The starting design was an antibody Fv modelled against a cupin domain-containing protein from Acidobacteriota. Its heavy chain (HC) met mostly charged loop residues, while its light chain (LC) lay across a largely hydrophobic patch on the strands.

Target sequence: MSSLPRLYQWDEIALEKVTEMVARKVVVGDREMLAQVYLKQGTLVPLHEHESEQMTYVLQGALRFLVDGEELTVREGEVLRIPGHRAHQVVALEDTFVLGVFSPVRNAVTA

Starting design: VH: EVQLVESGGGLVQPGGSLRLSCAASEFSLSDYRMSWVRQAPGKGLEWVSVIFHDGRIKYADSVKGRFTISRDNSKNTLYLQMNSLRAEDTGVYYCARLDLSQLDYWGQGTLVTVSS VL: DIQMTQSPSSLSASVGDRVTITCQASQDIFLALNWYQQKPGKAPKLLIFDADKLETGVPSRFSASGSGTDFTFTISSLQPEDIATYYCHQGLFYPQTFGQGTRLEIK

Computed backbone of the complex, before any changes:
Amino acid sequence: MSSLPRLYQWDEIALEKVTEMVARKVVVGDREMLAQVYLKQGTLVPLHEHESEQMTYVLQGALRFLVDGEELTVREGEVLRIPGHRAHQVVALEDTFVLGVFSPVRNAVTA
Amino acid sequence: EVQLVESGGGLVQPGGSLRLSCAASEFSLSDYRMSWVRQAPGKGLEWVSVIFHDGRIKYADSVKGRFTISRDNSKNTLYLQMNSLRAEDTGVYYCARLDLSQLDYWGQGTLVTVSS
Amino acid sequence: DIQMTQSPSSLSASVGDRVTITCQASQDIFLALNWYQQKPGKAPKLLIFDADKLETGVPSRFSASGSGTDFTFTISSLQPEDIATYYCHQGLFYPQTFGQGTRLEIK
């Protein structure tokens, strides 16, 4: 089943409301996953870490990351790569839309 | 149970050097961030240094350039090399494990006394 | 650098009393505030992390709350074994910083 090609259309995937401030759509492969994530201005994703390497592509808006205590602002058109097991916290500086890429596949996450 | 055991403290003259060790058991040092925290007699806690999973290091300004944190993963041991010691470095030195932002396990400490 | 200011610096209370300690950060640390107990001659012990979460094995009479810059630690009914110095701590920013401590004594 998982070895067959499958076409996904983002507009046909139901938006999952994770919190009042965060919503997402997820496509999961064998080795990676893609997440479209919507964050309202002021959203805090508290400090966390995971095995998966993460690439956060900001399509609209801006995010402030703290990665092991170092502050980084990621704006529209930019991508932040976070190595696996690197602790990070995120604050949305404005209403923000991102494409998150995770490898390996990550259990249920917001950012 | 997780244990952290510090050793290597003692009496040393100003300008001298001392190397502290912290032996860890029941977890691998390579999987965690590790910190040194010190406490001058009758005073509060002061963070000294951290070493991250990938070997990145940070120091308090008061020790930068004089102290070196390191680890030997094969011995599961954390070290603090203290050079150019000053009277204000006197205190109990704790080795502690950092989980995200909290220090979840601490050793019992080793006393360093810097005195003429 | 983030300064952590605890109040009070010392406190005397009777067994059974409700004890409250406050901690103020000089800038927003969100939820990343920890509380430690240090008994005389002993190493500090983590009691509460992420502002309000109890570490495993910590008695339920201990609790905490807060976010941003203002945080509160409470012992609902003081016990004789709670004599200690209590520290708040932030480890989100570097240098990591502790409050100056609150020494708790029994009347």

All structures and binding changes came from computational prediction, with nothing measured at the bench. Numbering is sequential along each chain, and residues without an HC or LC label belong to the target.

HC Arg33, HC Arg56 and HC Lys58 formed salt bridges with Glu49, Asp68 and Glu70, respectively. HC Phe52 rested against Asp68, and HC Leu100 against Leu47, His48 and Glu49. LC Phe30 and LC Leu31 shared Leu44, while LC Leu92 and LC Phe93 shared Leu66. This design was the first parent sequence.

Step 1, HC Phe52→Arg/LC Leu92→Gln, sharply decreased predicted affinity. LC Leu92 had lain against Leu47, Leu66 and Gln89, and HC Phe52 against Asp68. The variant had no reliable pose, so lost hydrophobic packing is only a possible cause.

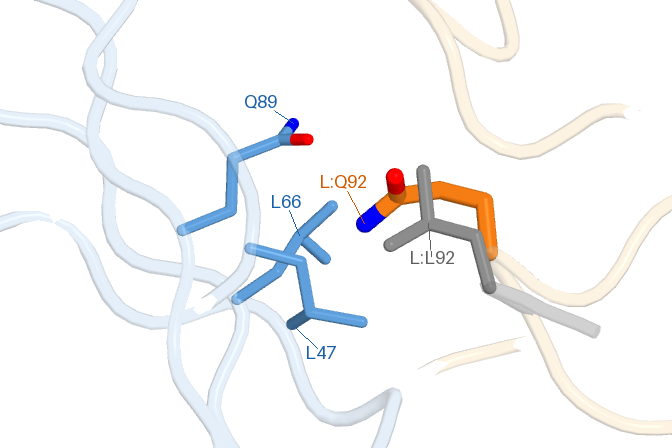
LC Leu92→Gln is overlaid on the parent pose near target Leu47, Leu66 and Gln89, with the old side chain gray, the new orange and the target blue. Throughout, dashed lines are the polar contacts of just the one model drawn; the discussion ignores those that don't recur across predictions.

Step 2, HC Leu100→Met/LC Leu31→Tyr/LC Phe93→Tyr, underperformed in silico. Both tyrosines kept the earlier packing, and LC Tyr93 added a hydrogen bond to Glu71. The methionine lost contact with Leu47, which may have outweighed that gain.

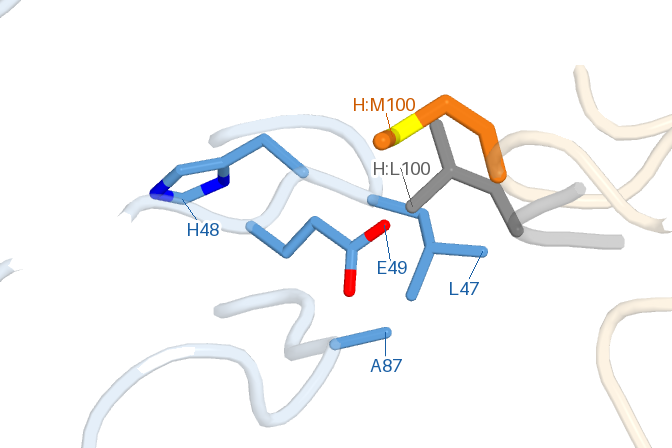
HC Leu100→Met is shown beside target Leu47, His48 and Glu49.

In step 3, HC Arg56→His/HC Leu100→Val lowered predicted affinity. Valine retained the leucine's partners, but histidine gave up the Asp68 salt bridge and only grazed Arg86. That shorter, mostly neutral side chain seems the likelier cause.

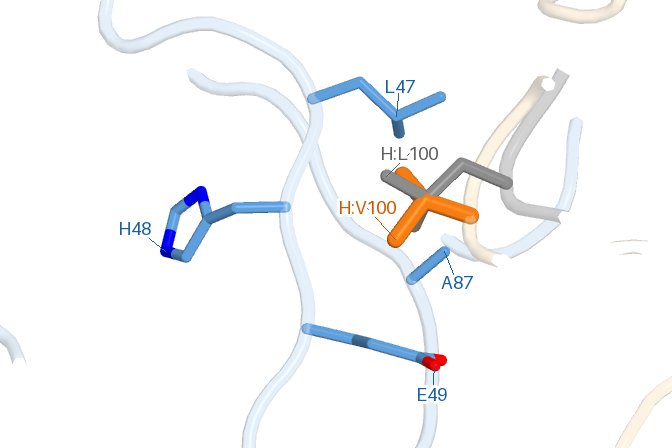
HC Leu100→Val is shown with target Leu47, His48 and Glu49.

Step 4 tried HC Asp54→Gln/LC Phe30→Tyr, and predicted affinity fell steeply. The aspartate had only brushed Arg86, while the phenylalanine had covered Leu44, Gln89 and Val91. No dependable complex emerged to explain the loss.

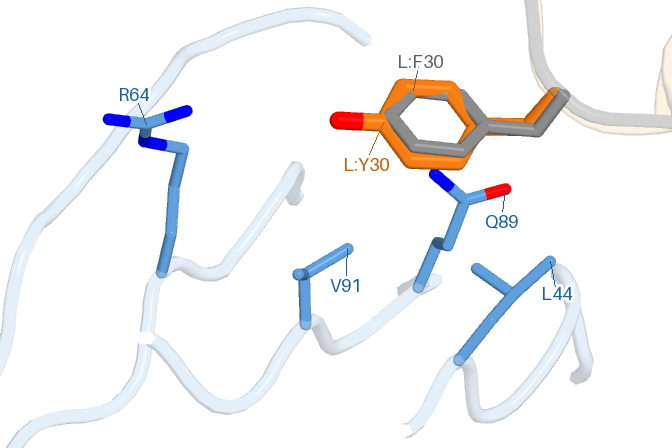
LC Phe30→Tyr is overlaid on the parent pose near target Leu44, Arg64, Gln89 and Val91.

Step 5, HC Phe52→Ile/LC Phe30→Tyr/LC Leu92→Arg, underperformed badly in silico. Its pose was uncertain. Placing a charge where LC Leu92 had met Leu47 and Leu66 could have been costly, as could removing the ring beside Asp68.

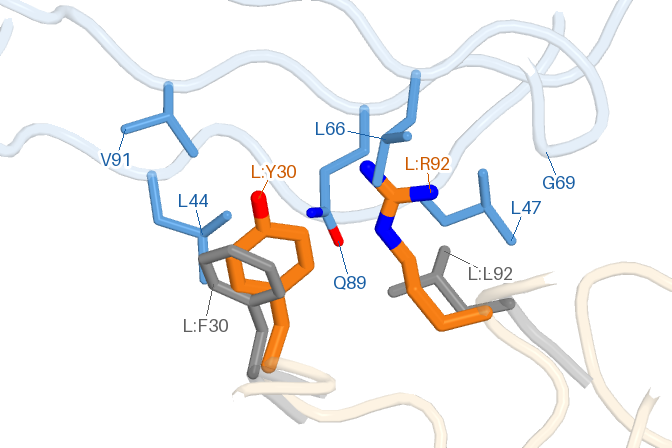
LC Leu92→Arg/LC Phe30→Tyr is overlaid on the parent pose near target Leu44, Leu47, Leu66 and Gln89.

With HC Phe52→Ile/LC Phe30→Ser, step 6 brought a large decrease in predicted affinity. It removed one aromatic ring from Asp68 and another from Leu44, Gln89 and Val91. The smaller replacements probably covered less surface, though they could not be placed reliably.

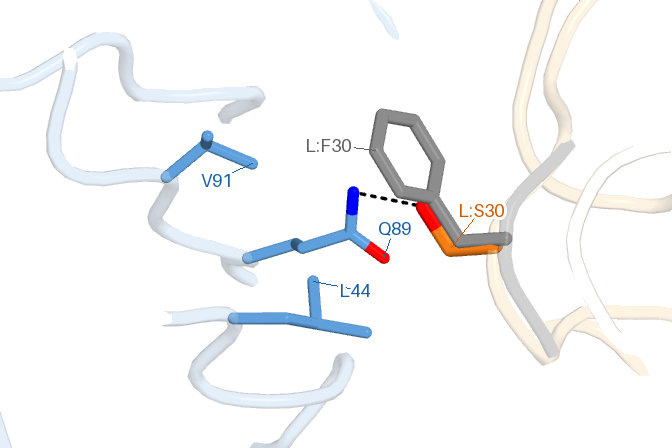
LC Phe30→Ser appears with target Leu44, Gln89 and Val91.

Step 7, HC Ser101→Gly/LC Phe30→Tyr/LC Phe93→Leu, fell far below the parent sequence in silico. The serine had skimmed Leu47, and LC Phe93 had leaned on Leu66. Without a trustworthy pose, a looser loop or poorer packing remained conjecture.

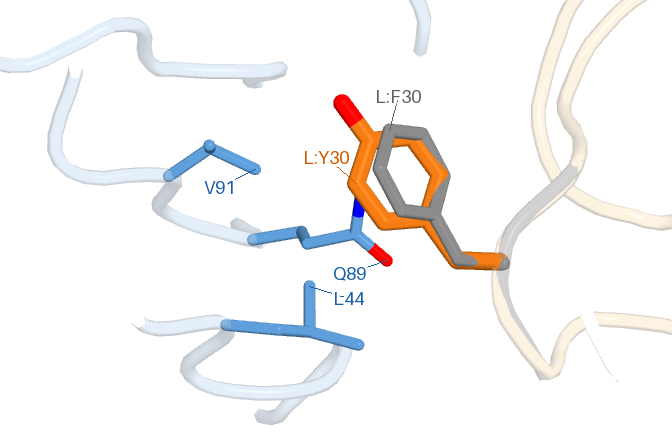
LC Phe30→Tyr is overlaid on the parent pose beside target Leu44, Gln89 and Val91.

Step 8, HC His53→Lys/LC Phe30→Tyr, increased predicted affinity and became the parent sequence. Histidine had hardly reached Glu49 and His85, whereas the longer, positive lysine formed a salt bridge with Glu49. Tyrosine kept the phenylalanine's packing. The bridge is the likelier source of the gain, although neither mutation was tested alone.

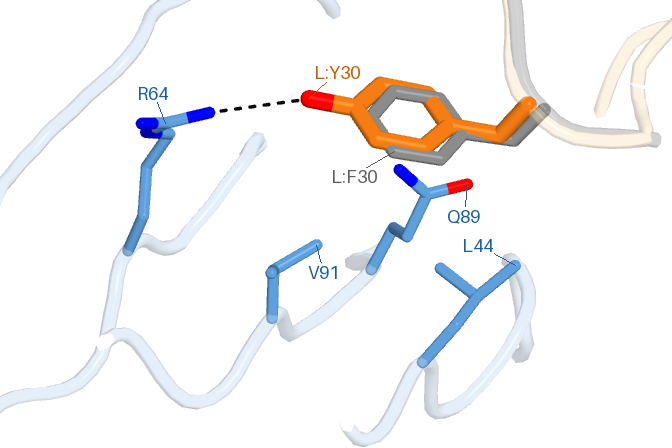
LC Phe30→Tyr is shown among target Leu44, Arg64, Gln89 and Val91.

In step 9, HC Arg56→Pro/HC Ser101→Ile/LC Tyr30→Phe greatly reduced predicted affinity. No credible pose resulted. Proline could not replace the arginine's bridge to Asp68 and may have distorted the loop, while isoleucine added bulk near Leu47.

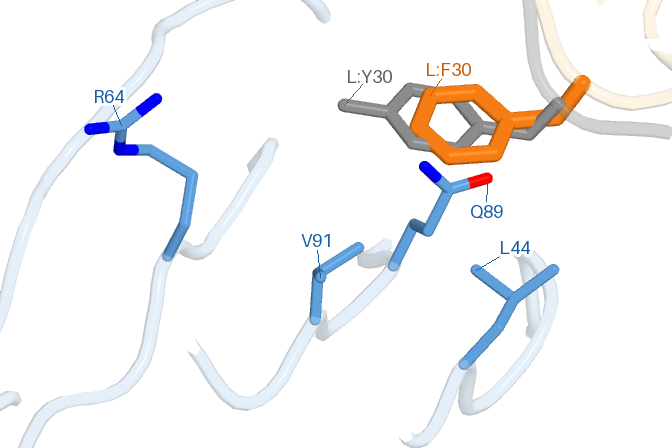
LC Tyr30→Phe appears with target Leu44, Arg64, Gln89 and Val91.

Step 10, HC Phe52→Leu/HC Asp54→Ser, underperformed in silico. Leucine still touched Asp68. In this parent sequence, however, HC Asp54 formed a salt bridge with Arg86, which the neutral serine scarcely reached. Losing that pair plausibly contributed.

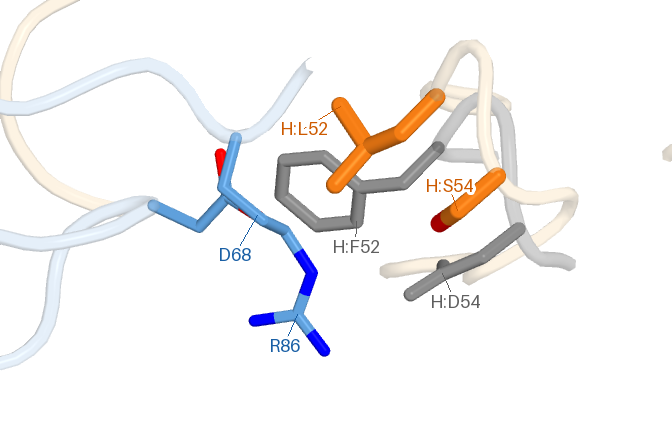
HC Phe52→Leu/HC Asp54→Ser is shown beside target Asp68 and Arg86.

Step 11 combined HC Phe52→Tyr/HC Asp54→Glu/LC Phe93→Met, and predicted affinity dropped sharply. The original residues had engaged Asp68, Arg86 and Leu66, respectively. These fairly conservative mutations left the pose unresolved, suggesting that exact shape mattered at one or more positions.

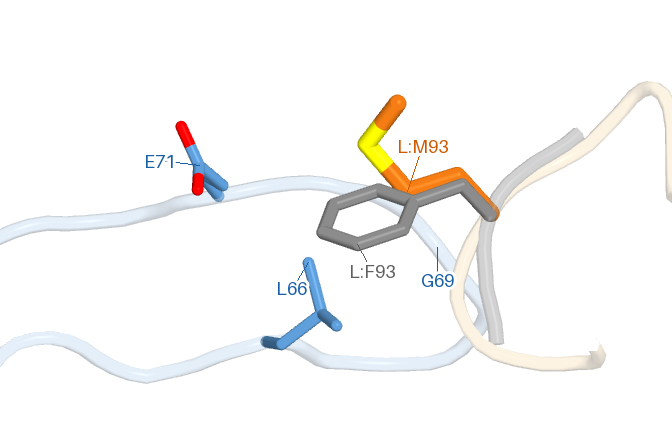
LC Phe93→Met is overlaid on the parent pose near target Leu66, Gly69 and Glu71.

Step 12, HC Arg56→Tyr/LC Tyr94→Leu, underperformed by a wide margin in silico. LC Tyr94 had only skirted Asp68 and Gly69, so losing the arginine's bridge to Asp68 is the stronger suspect. The pose was too uncertain to confirm this.

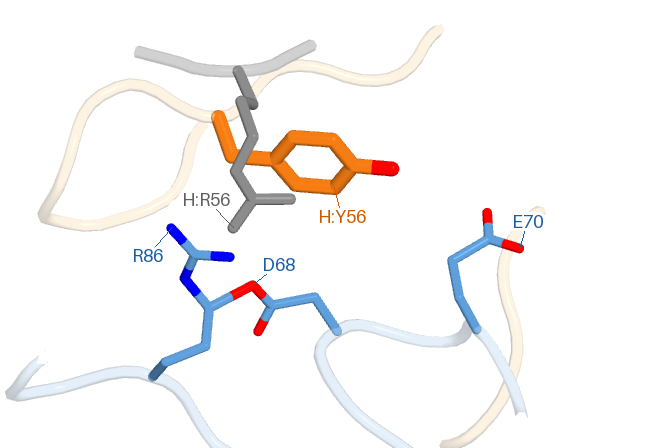
HC Arg56→Tyr appears with target Asp68, Glu70 and Arg86.

Step 13, HC Asp99→Tyr/LC Leu31→Ile/LC Ala32→Asn, outperformed the parent sequence in silico and replaced it. HC Tyr99 made little contact but removed a negative charge near Glu49. LC Ile31 reached Pro46 as well as Leu44, and LC Asn32 hydrogen-bonded to Gln89, where alanine had had no steady partner.

Elsewhere, HC Lys53 gained a hydrogen bond to the His85 backbone, and LC Tyr30 gained one to Glu71 while leaving Gln89. HC Arg33 lost its Glu49 bridge, and HC Arg56 its packing against Arg86. Reduced repulsion and the new contacts presumably outweighed these losses.

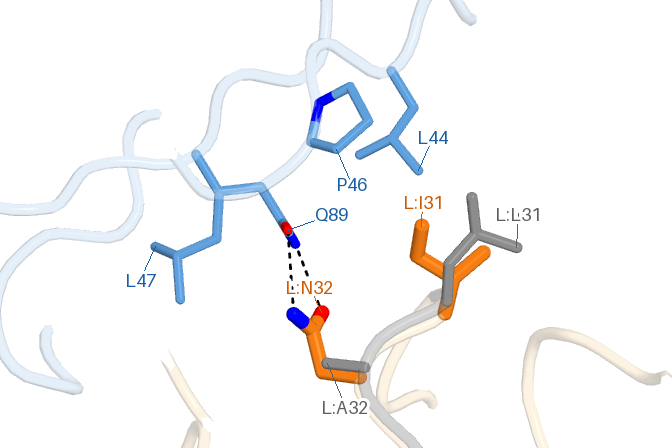
LC Leu31→Ile/LC Ala32→Asn is shown with target Leu44, Pro46, Leu47 and Gln89.

In step 14, LC Ile31→Leu/LC Asn32→Thr/LC Tyr94→Val strongly decreased predicted affinity. Packing against Leu44 and Pro46 at LC 31 vanished, as did the Gln89 hydrogen bond and the Gly69 contact. LC Tyr30 also traded its Glu71 bond for Gln89 packing. HC Arg33 gained bridges to Glu49 and Asp68, apparently without compensating.

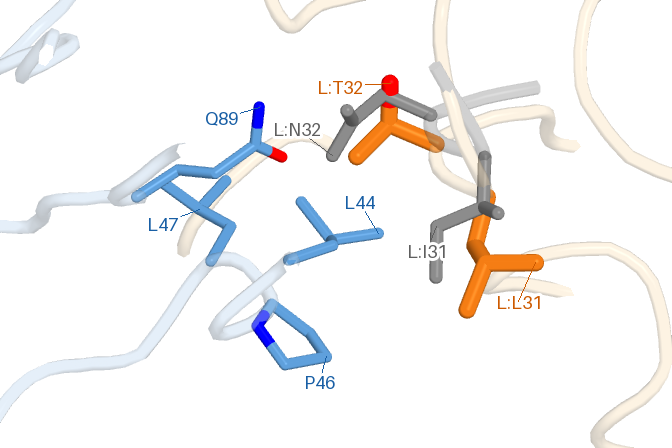
LC Ile31→Leu/LC Asn32→Thr appears beside target Leu44, Pro46, Leu47 and Gln89.

Step 15, HC Lys53→Tyr/LC Tyr30→Phe, underperformed in silico. HC Tyr53 made hydrogen bonds with Asp68, His85 and Arg86 but gave up the Glu49 bridge. Lacking a hydroxyl, LC Phe30 lost bonds to Arg64 and Glu71, and LC Ile31 slipped off Leu44. The new contacts seemed to be worth less than the old.

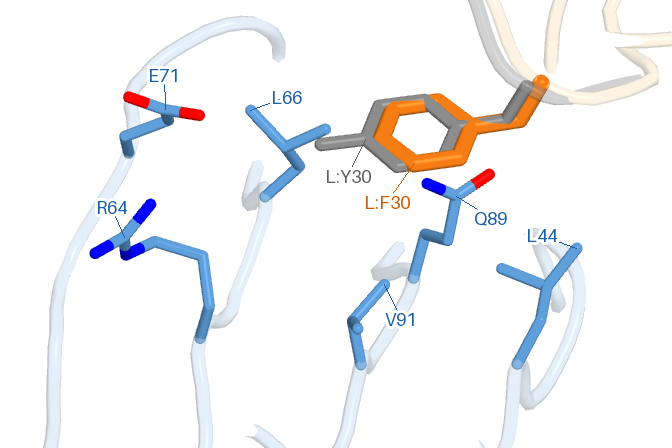
LC Tyr30→Phe is shown with target Leu44, Arg64, Glu71, Gln89 and Val91.

With HC Ile57→Thr/HC Gln102→Arg/LC Ile29→Val, step 16 increased predicted affinity, and all three mutations were carried forward. None of these positions touched the target steadily before or after, so the contacts did not explain the gain.

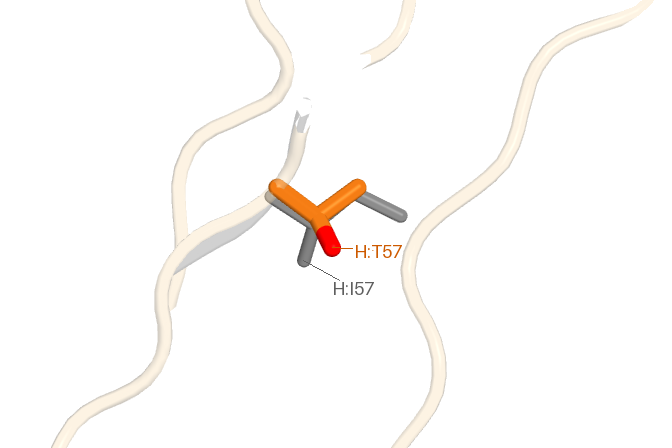
HC Ile57→Thr is shown with no target residue near enough to draw.

Step 17, LC Tyr30→Phe/LC Asn32→Asp, cut predicted affinity sharply. Phenylalanine again lost the Arg64 and Glu71 bonds and exchanged Leu66 for Gln89. Aspartate failed to keep the Gln89 hydrogen bond, and LC Phe93 left Glu71. The result suggested that this polar network mattered.

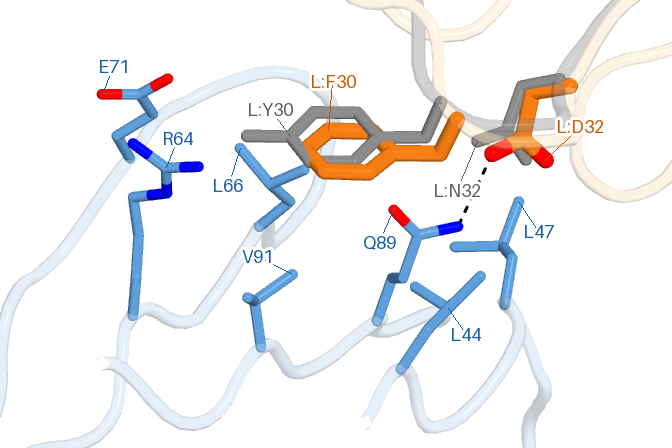
LC Tyr30→Phe/LC Asn32→Asp appears among target Arg64, Leu66, Glu71 and Gln89.

Step 18, HC Lys58→Arg/HC Ser101→Tyr, greatly underperformed in silico. Lysine had paired with Glu70, and serine had just reached Leu47. Altered bridge geometry or crowding by tyrosine could be responsible, but no reliable pose distinguished them.

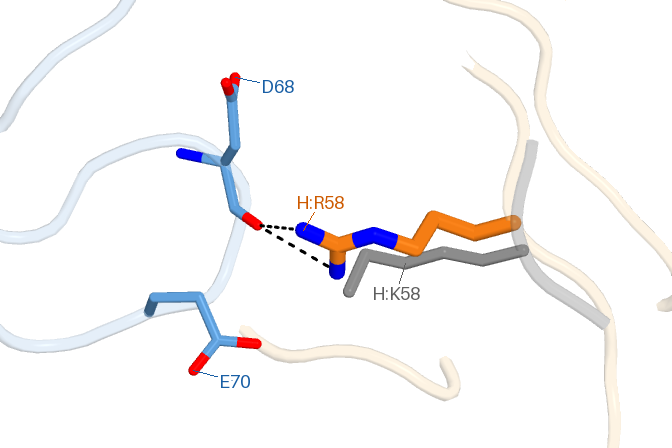
HC Lys58→Arg is shown beside target Asp68 and Glu70.

The best design came from step 16 and far outperformed the start in silico. It carried HC His53→Lys/HC Ile57→Thr/HC Asp99→Tyr/HC Gln102→Arg and LC Ile29→Val/LC Phe30→Tyr/LC Leu31→Ile/LC Ala32→Asn.

Final design: VH: EVQLVESGGGLVQPGGSLRLSCAASEFSLSDYRMSWVRQAPGKGLEWVSVIFKDGRTKYADSVKGRFTISRDNSKNTLYLQMNSLRAEDTGVYYCARLYLSRLDYWGQGTLVTVSS VL: DIQMTQSPSSLSASVGDRVTITCQASQDVYINLNWYQQKPGKAPKLLIFDADKLETGVPSRFSASGSGTDFTFTISSLQPEDIATYYCHQGLFYPQTFGQGTRLEIK

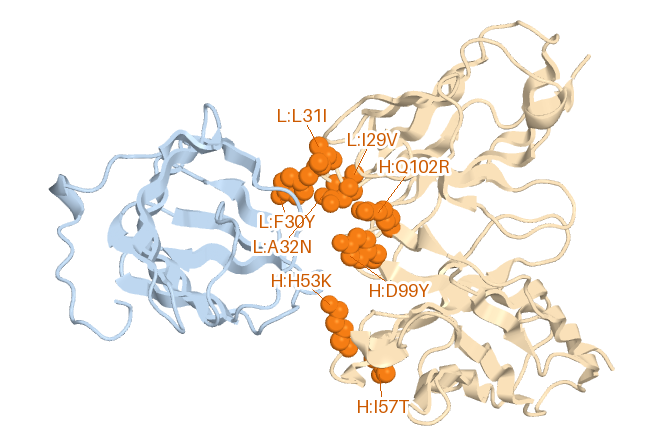
The final complex shows the target in pale blue and the binder in pale orange, with side chains that differ from the start as orange spheres.

Against the target's charged residues, the predictions favored complementary partners: HC Lys53 for Glu49, HC Asp54 for Arg86, HC Arg56 for Asp68 and HC Lys58 for Glu70. HC Phe52 and HC Leu100 supplied nonpolar packing alongside them, and the best design had no acid at HC 99, near Glu49.

Across the strands, they favored hydrophobic cover edged with hydrogen bonds. LC Tyr30 offered both, with its ring on Leu44, Leu66 and Val91 and its hydroxyl suited to Arg64 and Glu71. LC Ile31 covered Leu44 and Pro46, and the neutral amide of LC Asn32 paired with Gln89. LC Leu92 and LC Phe93 flanked Leu66, while LC Tyr94 lay against Asp68 and Gly69.

The predictions disfavored variants that removed those four charge pairs, replaced HC Phe52, put a polar or charged residue at LC 92, or stripped the LC Tyr30 hydroxyl once its bonds had formed. Every step changed several residues, so each single-position preference remains an inference.